# Reshaping a nanobody against the putative peroxiredoxin Bcp

The target is Bcp, a putative bacterial peroxiredoxin. Its binding site combines loops, strands and helices, with charged groups beside hydrophobic ones. Every structure and binding effect here is computed, not measured.

Target sequence: MLKPNDKAPDFALPNDDGAEISLKDFGRKTLIVYFYPKDNTPGCTLEASDFSALLDEFIKKNAVVIGISPDSPKSHQNFIQKHNLKHILLSDPDKKVASLYGAFGKKMMYGKEVMGIIRSTFVIQNGIILHAFYNVRAKAHAQFILDLL

Starting nanobody: QVQLVETGGGLVQTGGSLRLSCKASGRTDGINIMGWFRQAPGKERDFVAKIYWSNGFTTYADSVKGRFTISRDNASNMVYLLMNNLKPEDTAVYYCAAIDLGGSSRFTLDDLNYWGQGTQVTVSS

The predicted pose of the binder on its target:
Amino acid sequence: MLKPNDKAPDFALPNDDGAEISLKDFGRKTLIVYFYPKDNTPGCTLEASDFSALLDEFIKKNAVVIGISPDSPKSHQNFIQKHNLKHILLSDPDKKVASLYGAFGKKMMYGKEVMGIIRSTFVIQNGIILHAFYNVRAKAHAQFILDLL
Amino acid sequence: QVQLVETGGGLVQTGGSLRLSCKASGRTDGINIMGWFRQAPGKERDFVAKIYWSNGFTTYADSVKGRFTISRDNASNMVYLLMNNLKPEDTAVYYCAAIDLGGSSRFTLDDLNYWGQGTQVTVSS
Repeated sequence: MLKPNDKAPDFALPNDDGAEISLKDFGRKTLIVYFYPKDNTPGCTLEASDFSALLDEFIKKNAVVIGISPDSPKSHQNFIQKHNLKHILLSDPDKKVASLYGAFGKKMMYGKEVMGIIRSTFVIQNGIILHAFYNVRAKAHAQFILDLL
Repeated sequence: QVQLVETGGGLVQTGGSLRLSCKASGRTDGINIMGWFRQAPGKERDFVAKIYWSNGFTTYADSVKGRFTISRDNASNMVYLLMNNLKPEDTAVYYCAAIDLGGSSRFTLDDLNYWGQGTQVTVSS
């Protein structure tokens, strides 16, 4: 698991257009990178909608919001359109970036141990982890992150 | 602040070609996406094409695919729109537009940071 002062793992992933977006594209801006399991599920929709609704406040604090899931760019297009989302969504279909962040691992579902995306959020500045949150609950999470900035 | 200035508009016959240019000046180091919208008489501004500044990835409106080509020159802060096989329905004011890296990731009317003054393209039958 990542901790404060760790180097943020690199990524280069397609957004909903299929354009490749990289960690280094954002200069000196603060990056809010969150991992979520799947588009159009209740918790993931709440989390994404809350981040998108607060996006102007993040921008005022010189921050960029990036959501990462295994879903395809097409799935992200539909998710963005359905919920009027404004922040960046990136596709990690093989979960390699999630694994590098410690956001993919063992979790309990219906009494069984399965592998899956661990809902998590990272605050990154100048390529360095400032905060790392694992096993995040969606409710009120975007506001909690905003308040840290 | 970023200023956008379009050039290259004019009158052309059906089937003809034009190349529009857009020069970006000012604080251009934060530009994420540049592109073009157009506004026909009595209509809202419609998306035409966009290009990502960092890697040159492009997308187009369905109505212009195969006829229009967007390109960029990062060194000169220029974006171009080559318009081939022009039709009367392409008649519009063409606006260059841009969005900052830290702003909304969407290239839509509600989210765009900067607009040019527009250049008229008229396609005669």

Numbering runs sequentially along each chain, not by an antibody scheme. Swapped residues are always the nanobody's, and their contact partners are the target's. Each candidate is built on and compared with the working design, the best so far, which stays unless explicitly replaced.

## T59S and D111Y

Thr59 in CDR2 rests against Asp17, and Asp111 in CDR3 forms a salt bridge with Lys86. With T59S and D111Y, does the binder hold on any differently?

Prediction: Yes, it loses hold. Ser59 has no steady partner, Tyr111 only leans on Lys86, and the binder's Ser105 loses its backbone-to-backbone bond to that lysine. Either swap could be responsible.

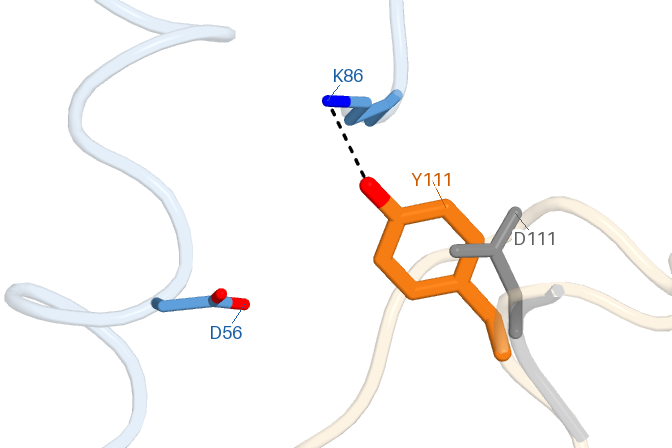
D111Y near target Asp56 and Lys86, with the old side chain gray, the new one orange and target residues blue. Dashes in these pictures mark polar contacts in a single prediction; the text counts only contacts that most of the models share.

## S104D and D111E

Ser104 in CDR3 grazes Leu55, Ile59 and Lys86, while Asp111 pairs with Lys86. Does binding rise after S104D and D111E?

Prediction: No, it falls sharply. Glu111 keeps the salt bridge and Asp104 touches Lys86, but the binder's Ser105 trades backbone bonds to Lys86 and His87 for a bond to Asp16. Added negative charge may suit this stretch poorly.

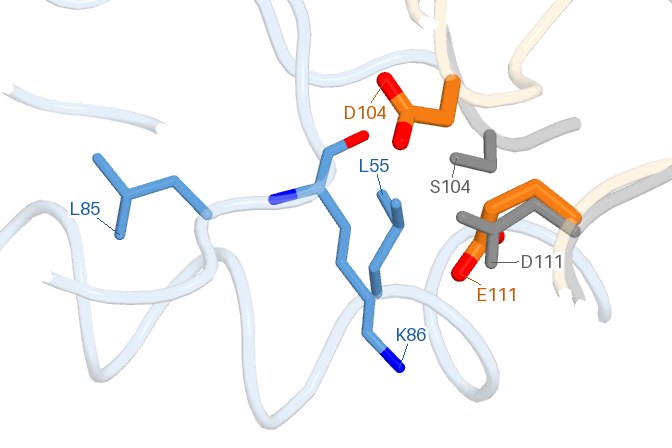
S104D and D111E with target Leu55, Leu85 and Lys86.

## F57Y and L101I

Phe57 in CDR2 covers Asp17, Gly18 and Ala19; Leu101 in CDR3 meets Phe26. Does the F57Y, L101I candidate hold on as well as before?

Prediction: No, it holds less well. Tyr57 adds a hydrogen bond to Asp17's backbone, and Ile101 touches Asp25, Phe26 and Lys29. These richer contacts leave the decline unexplained.

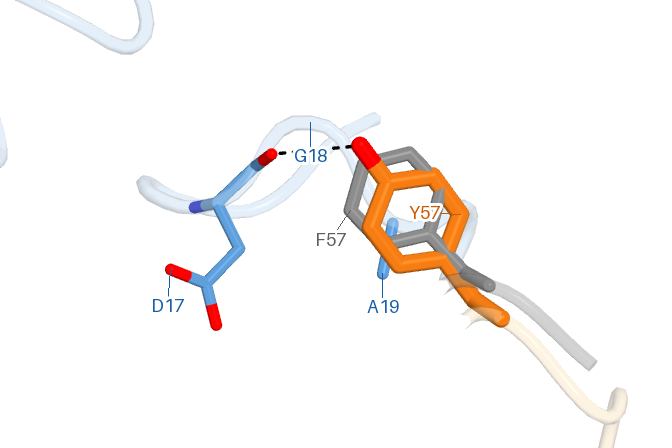
F57Y against target Asp17, Gly18 and Ala19.

## K50R and D111G

Lys50 in CDR2 forms a salt bridge with Asp17, as Asp111 does with Lys86. Do K50R and D111G change the grip?

Prediction: Yes, it loosens. Arg50 preserves its bridge, but Gly111 has no lasting contact and the binder's Ser105 leaves Ile88. Losing a charge pair may contribute, though the bulkier arginine could too.

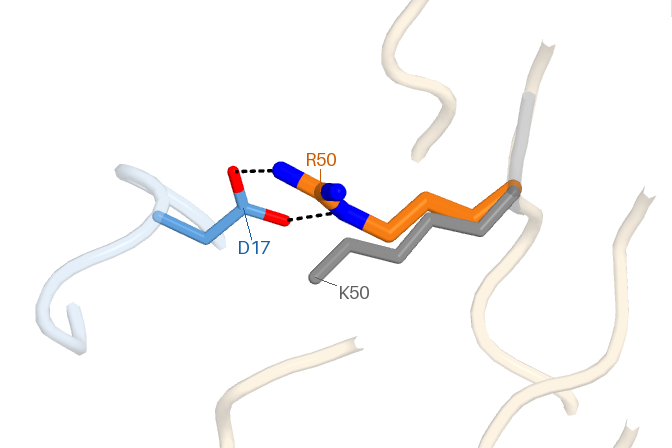
K50R beside target Asp17.

## G102W and R106A

In CDR3, Gly102 skims Lys29, Ile59, Ala63 and Val64. Arg106 lies against Ile80 and Lys86 and hydrogen-bonds to Asn84 and Leu85's backbone. Do G102W and R106A raise binding?

Prediction: No, it falls. The binder shifts, Trp102 only brushes Ile88, and Ala106 makes no stable contact. Probably the new bulk cannot replace the arginine's reach.

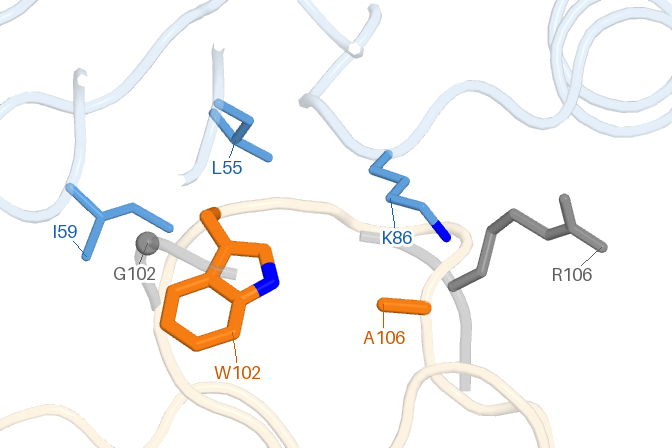
G102W and R106A near target Leu55, Ile59 and Lys86, with the old binder laid onto the new pose.

## F57W and R106I

Phe57 spans Asp17 to Ala19, while Arg106 reaches Ile80 and Asn84 to Lys86. Is the hold as good after F57W and R106I?

Prediction: No, it is far weaker. The model cannot place the binder reliably. Enlarging one anchor while removing another's polar tip may disturb both ends of the interface.

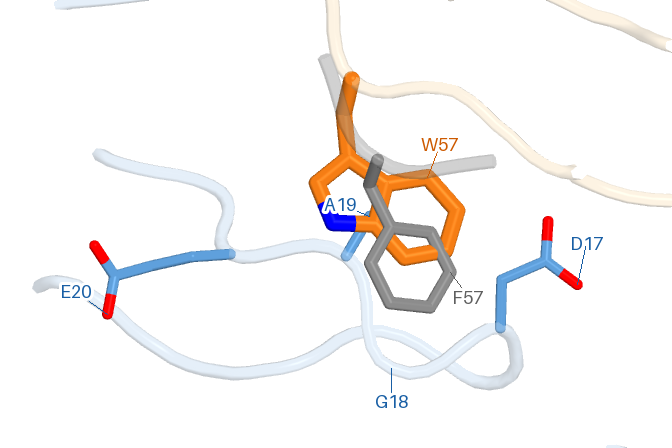
F57W with target Asp17, Gly18, Ala19 and Glu20.

## G103Y and S104N

In CDR3, Gly103 hardly reaches Ile59, and Ser104 only grazes Leu55, Ile59 and Lys86. Do G103Y and S104N alter the hold?

Prediction: Yes, it holds on better, and this becomes the working design. Tyr103 lies against helical Leu55 and Ile59 and hydrogen-bonds to Asp56. Asn104 nestles against Ile80 and bonds to the backbone of Leu85, Lys86 and His87, while the binder's Ser105 turns to Asp16 and Asp17. The pair likely helps by covering hydrophobic surface and satisfying exposed backbone groups.

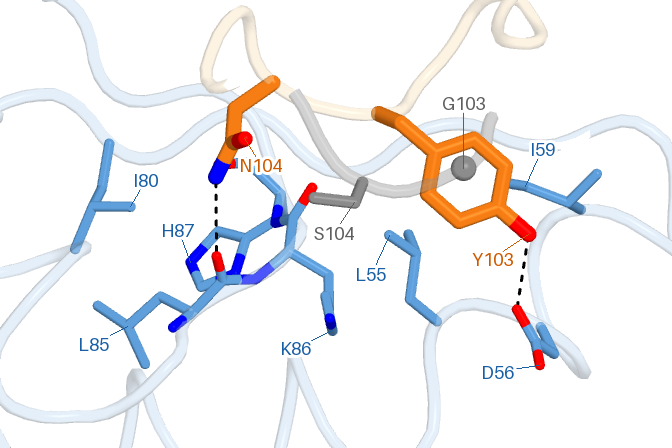
G103Y and S104N with target Leu55, Asp56, Ile59 and Leu85 to His87, the old binder laid onto the new pose.

## G102M and N104L

Gly102 sits loosely near Ile59 and Val64, among others; Asn104 bonds to the backbone from Leu85 to His87. Does binding rise with G102M and N104L?

Prediction: No, it drops. Met102 gains packing on Lys29, Ile59 and Asn62 to Val64, but Leu104 meets only Ile88. Leucine's side chain cannot hydrogen-bond, which plausibly outweighs the gain.

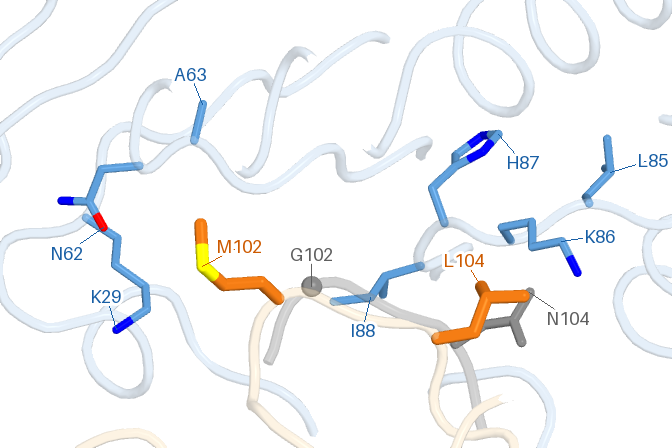
G102M and N104L with target Lys29, Asn62, Ala63 and Leu85 to Ile88.

## L101Q and N104F

Leu101 rests on Phe26 and Lys29, and Asn104 grips the Leu85 to His87 backbone. Does the L101Q, N104F candidate hold on equally well?

Prediction: No, less well. Gln101 leaves Phe26 and bonds to Asp25's backbone; Phe104 settles on Ile21 and Ile88. Again, hydrophobic contact seems a poor substitute for the asparagine's bonds, though Gln101 may share the cost.

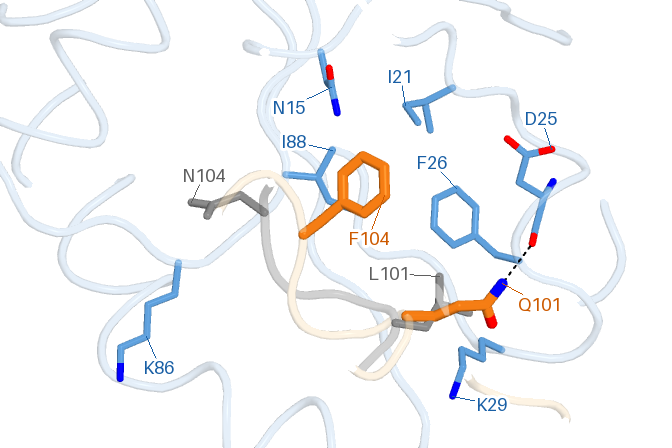
L101Q and N104F with target Ile21, Asp25, Phe26, Lys29, Lys86 and Ile88.

## Y52K and S105Q

Tyr52 in CDR2 hydrogen-bonds to Asn15 and Asp17 and covers Ala19. Ser105 bonds to Asp16 and Asp17. Do Y52K and S105Q change the grip?

Prediction: Yes, it weakens greatly. Neither new residue finds a steady partner, the binder moves, and its Phe57 leaves Gly18 and Ala19. Long, flexible side chains apparently cannot reproduce this close fit.

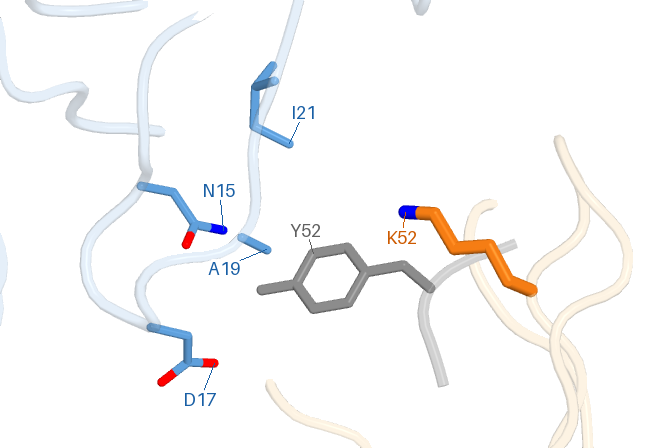
Y52K near target Asn15, Asp17, Ala19 and Ile21.

## S54R and L101I

Ser54 in CDR2 just brushes Asp25, while Leu101 contacts Phe26 and Lys29. Do S54R and L101I increase binding?

Prediction: No, it stays about flat, so neither is kept. Arg54 lies on Asp25 and bonds to its backbone without forming a salt bridge. Ile101 keeps both partners, so this may be a near-even exchange.

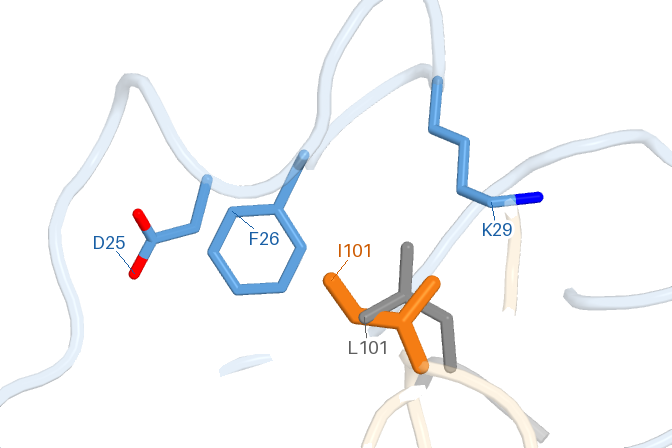
L101I with target Asp25, Phe26 and Lys29.

## K50Y and Y52W

Lys50 and Tyr52 both engage Asp17, and the tyrosine also reaches Asn15 and Ala19. Does the hold survive K50Y and Y52W?

Prediction: No, it is much poorer. No dependable binding arrangement emerges. Asp17 probably misses its positive partner and the original hydroxyl, and the larger rings may crowd each other.

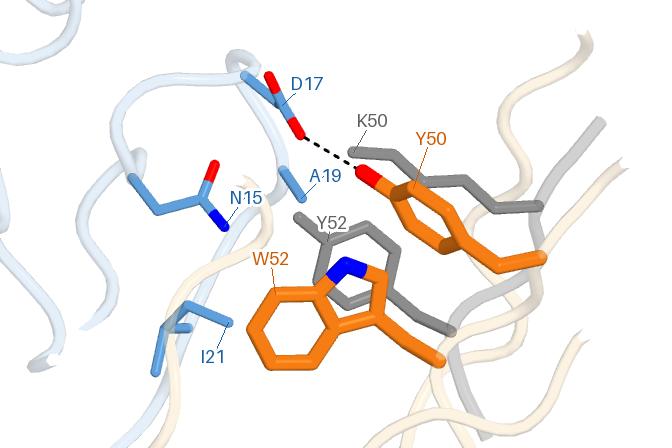
K50Y and Y52W with target Asn15, Asp17, Ala19 and Ile21.

## N32F and N55Q

Asn32 in CDR1 has no regular partner, and Asn55 in CDR2 bonds to Glu20's backbone. Does the binder hold differently with N32F and N55Q?

Prediction: Yes, it holds better, and both swaps enter the working design. Phe32 lies against Ile21, while the longer Gln55 hydrogen-bonds to Asp25. Shielding a hydrophobic strand residue and pairing with a carboxylate could each help.

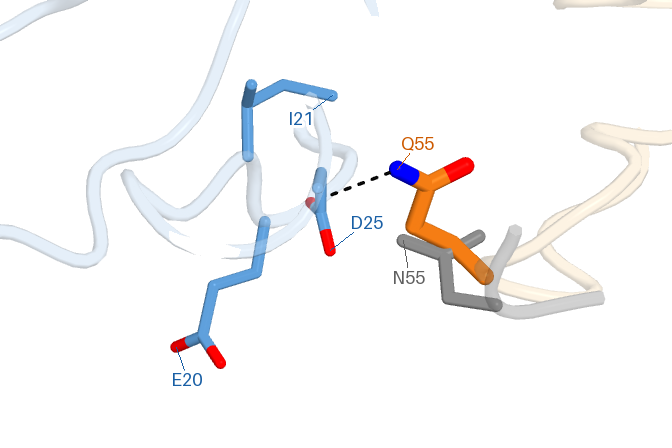
N55Q with target Glu20, Ile21 and Asp25.

## Y52H and F57A

Tyr52 bonds to Asn15 and Asp17, and with Phe57 covers Asp17 to Ala19. Does binding rise after Y52H and F57A?

Prediction: No, it falls steeply. Both smaller residues lose steady contact, the binder shifts, and its Ser105 releases Asp16 and Asp17. The original rings likely help position the whole nanobody.

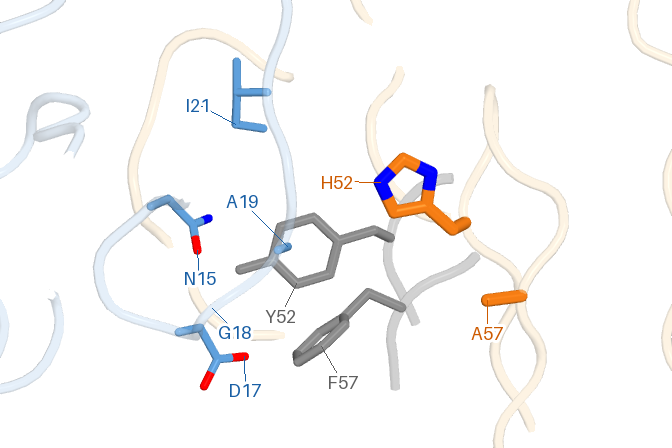
Y52H and F57A with target Asn15, Asp17, Gly18, Ala19 and Ile21.

## Y103F and R106T

Tyr103 contacts Leu55 and Ile59 and bonds to Asp56. Arg106 bonds to Asn84 but sits near the like-charged Lys86. Is the grip as good with Y103F and R106T?

Prediction: No, it slackens. Phe103 keeps the packing without the hydrogen bond, and Thr106 scarcely reaches Ile80. The lost bonds seem to outweigh any relief from charge repulsion.

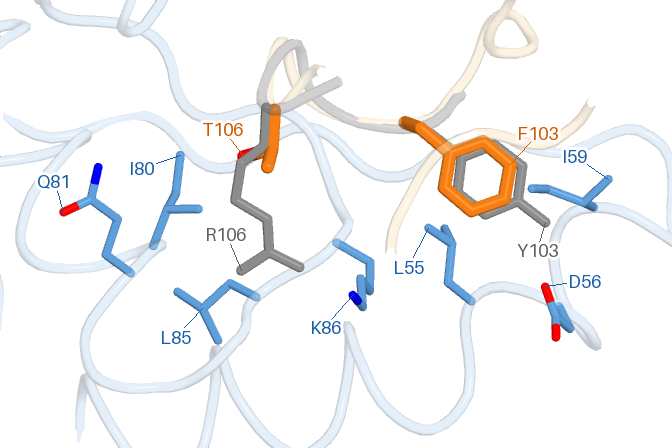
Y103F and R106T with target Leu55, Asp56, Ile59, Ile80 and Lys86.

## Y52K and S105P

Tyr52 bonds to Asn15 and Asp17, and Ser105 to Asp16 and Asp17. Do Y52K and S105P make a difference?

Prediction: Yes, the hold is far weaker. The binder repositions: Lys52 forms a salt bridge with Asp25, Pro105 meets Ile21 and Ile88, and the binder's Lys50 loses Asp17. The new charge pair apparently cannot replace the network around Asp17.

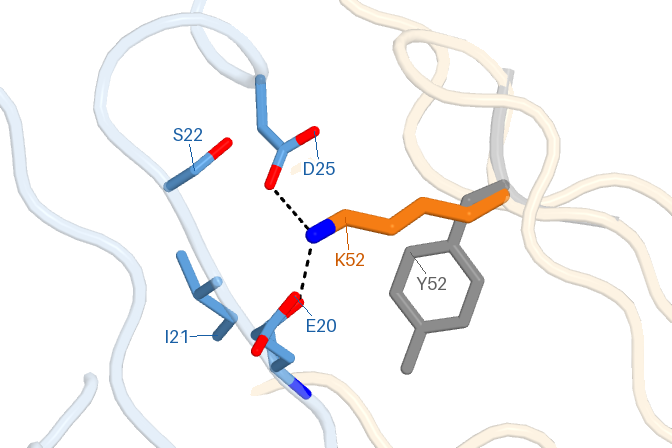
Y52K with target Glu20, Ile21, Ser22 and Asp25, the old binder laid onto the new pose.

## F32L and T59N

Phe32 rests on Ile21, and Thr59 now only skims Asp17. Do F32L and T59N strengthen binding?

Prediction: No, it drops markedly. Leu32 hardly reaches Ile21, Asn59 remains marginal, and the binder's Phe57 slips off Asp17 and Gly18. Leucine may be too small, or Asn59 may unsettle the nearby ring.

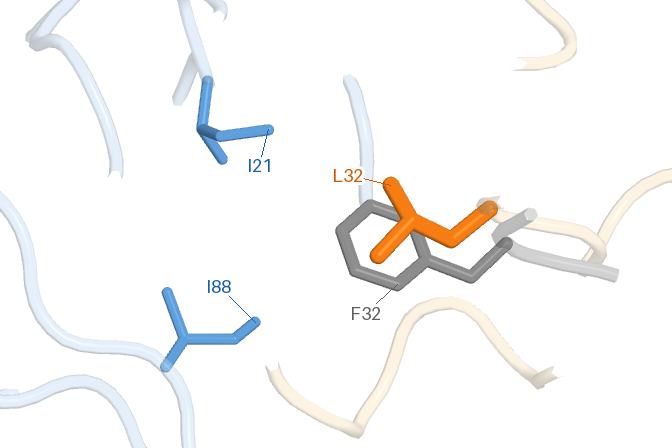
F32L near target Ile21 and Ile88.

## S54I and L109P

Neither Ser54 nor CDR3's Leu109 has a steady target contact at this stage. Does the S54I, L109P candidate hold on as well as before?

Prediction: Yes, and even better, making it the working design. Ile54 lies against Asp25, while Pro109 stays clear of the target. Added packing or a stiffer CDR3 might explain it, but the contacts cannot settle which.

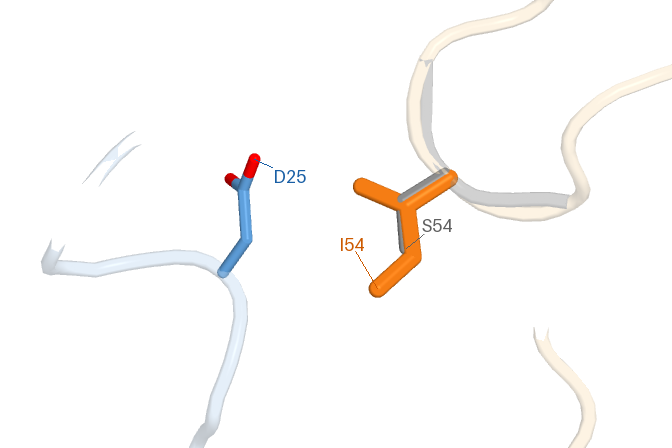
S54I beside target Asp25.

## What the predictions favor

The best design carries N32F, S54I, N55Q, G103Y, S104N and L109P. It has a confidently modelled interface and is predicted to bind far better than the starting nanobody.

Final sequence: QVQLVETGGGLVQTGGSLRLSCKASGRTDGIFIMGWFRQAPGKERDFVAKIYWIQGFTTYADSVKGRFTISRDNASNMVYLLMNNLKPEDTAVYYCAAIDLGYNSRFTPDDLNYWGQGTQVTVSS

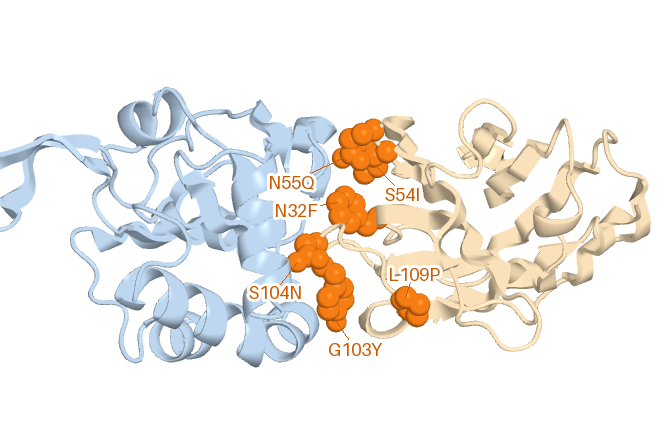
The final complex, with the target pale blue, the binder pale orange and side chains that differ from the start as orange spheres.

Because swaps come in pairs, individual roles are inferred. Around the target's Asn15 to Ala19, the predictions favor a positive charge at binder position 50, tyrosine at 52, phenylalanine at 57 and a small hydroxyl-bearing residue at 105. Nearby, they favor the binder's Phe32 on Ile21, Ile54 and Gln55 at Asp25, and an aliphatic residue at 101 on Phe26.

The target's Leu55 to Ile59 helix suits a hydrogen-bonding ring, the binder's Tyr103. Its Asn84 to His87 loop suits a neutral amide at binder position 104 and a long donor, arginine, at 106.

The predictions argue against disturbing the partners of the target's Asp17, shortening binder residue 106, or making 104 hydrophobic or acidic. They favor building on weakly engaged positions while preserving the polar network around Asp17.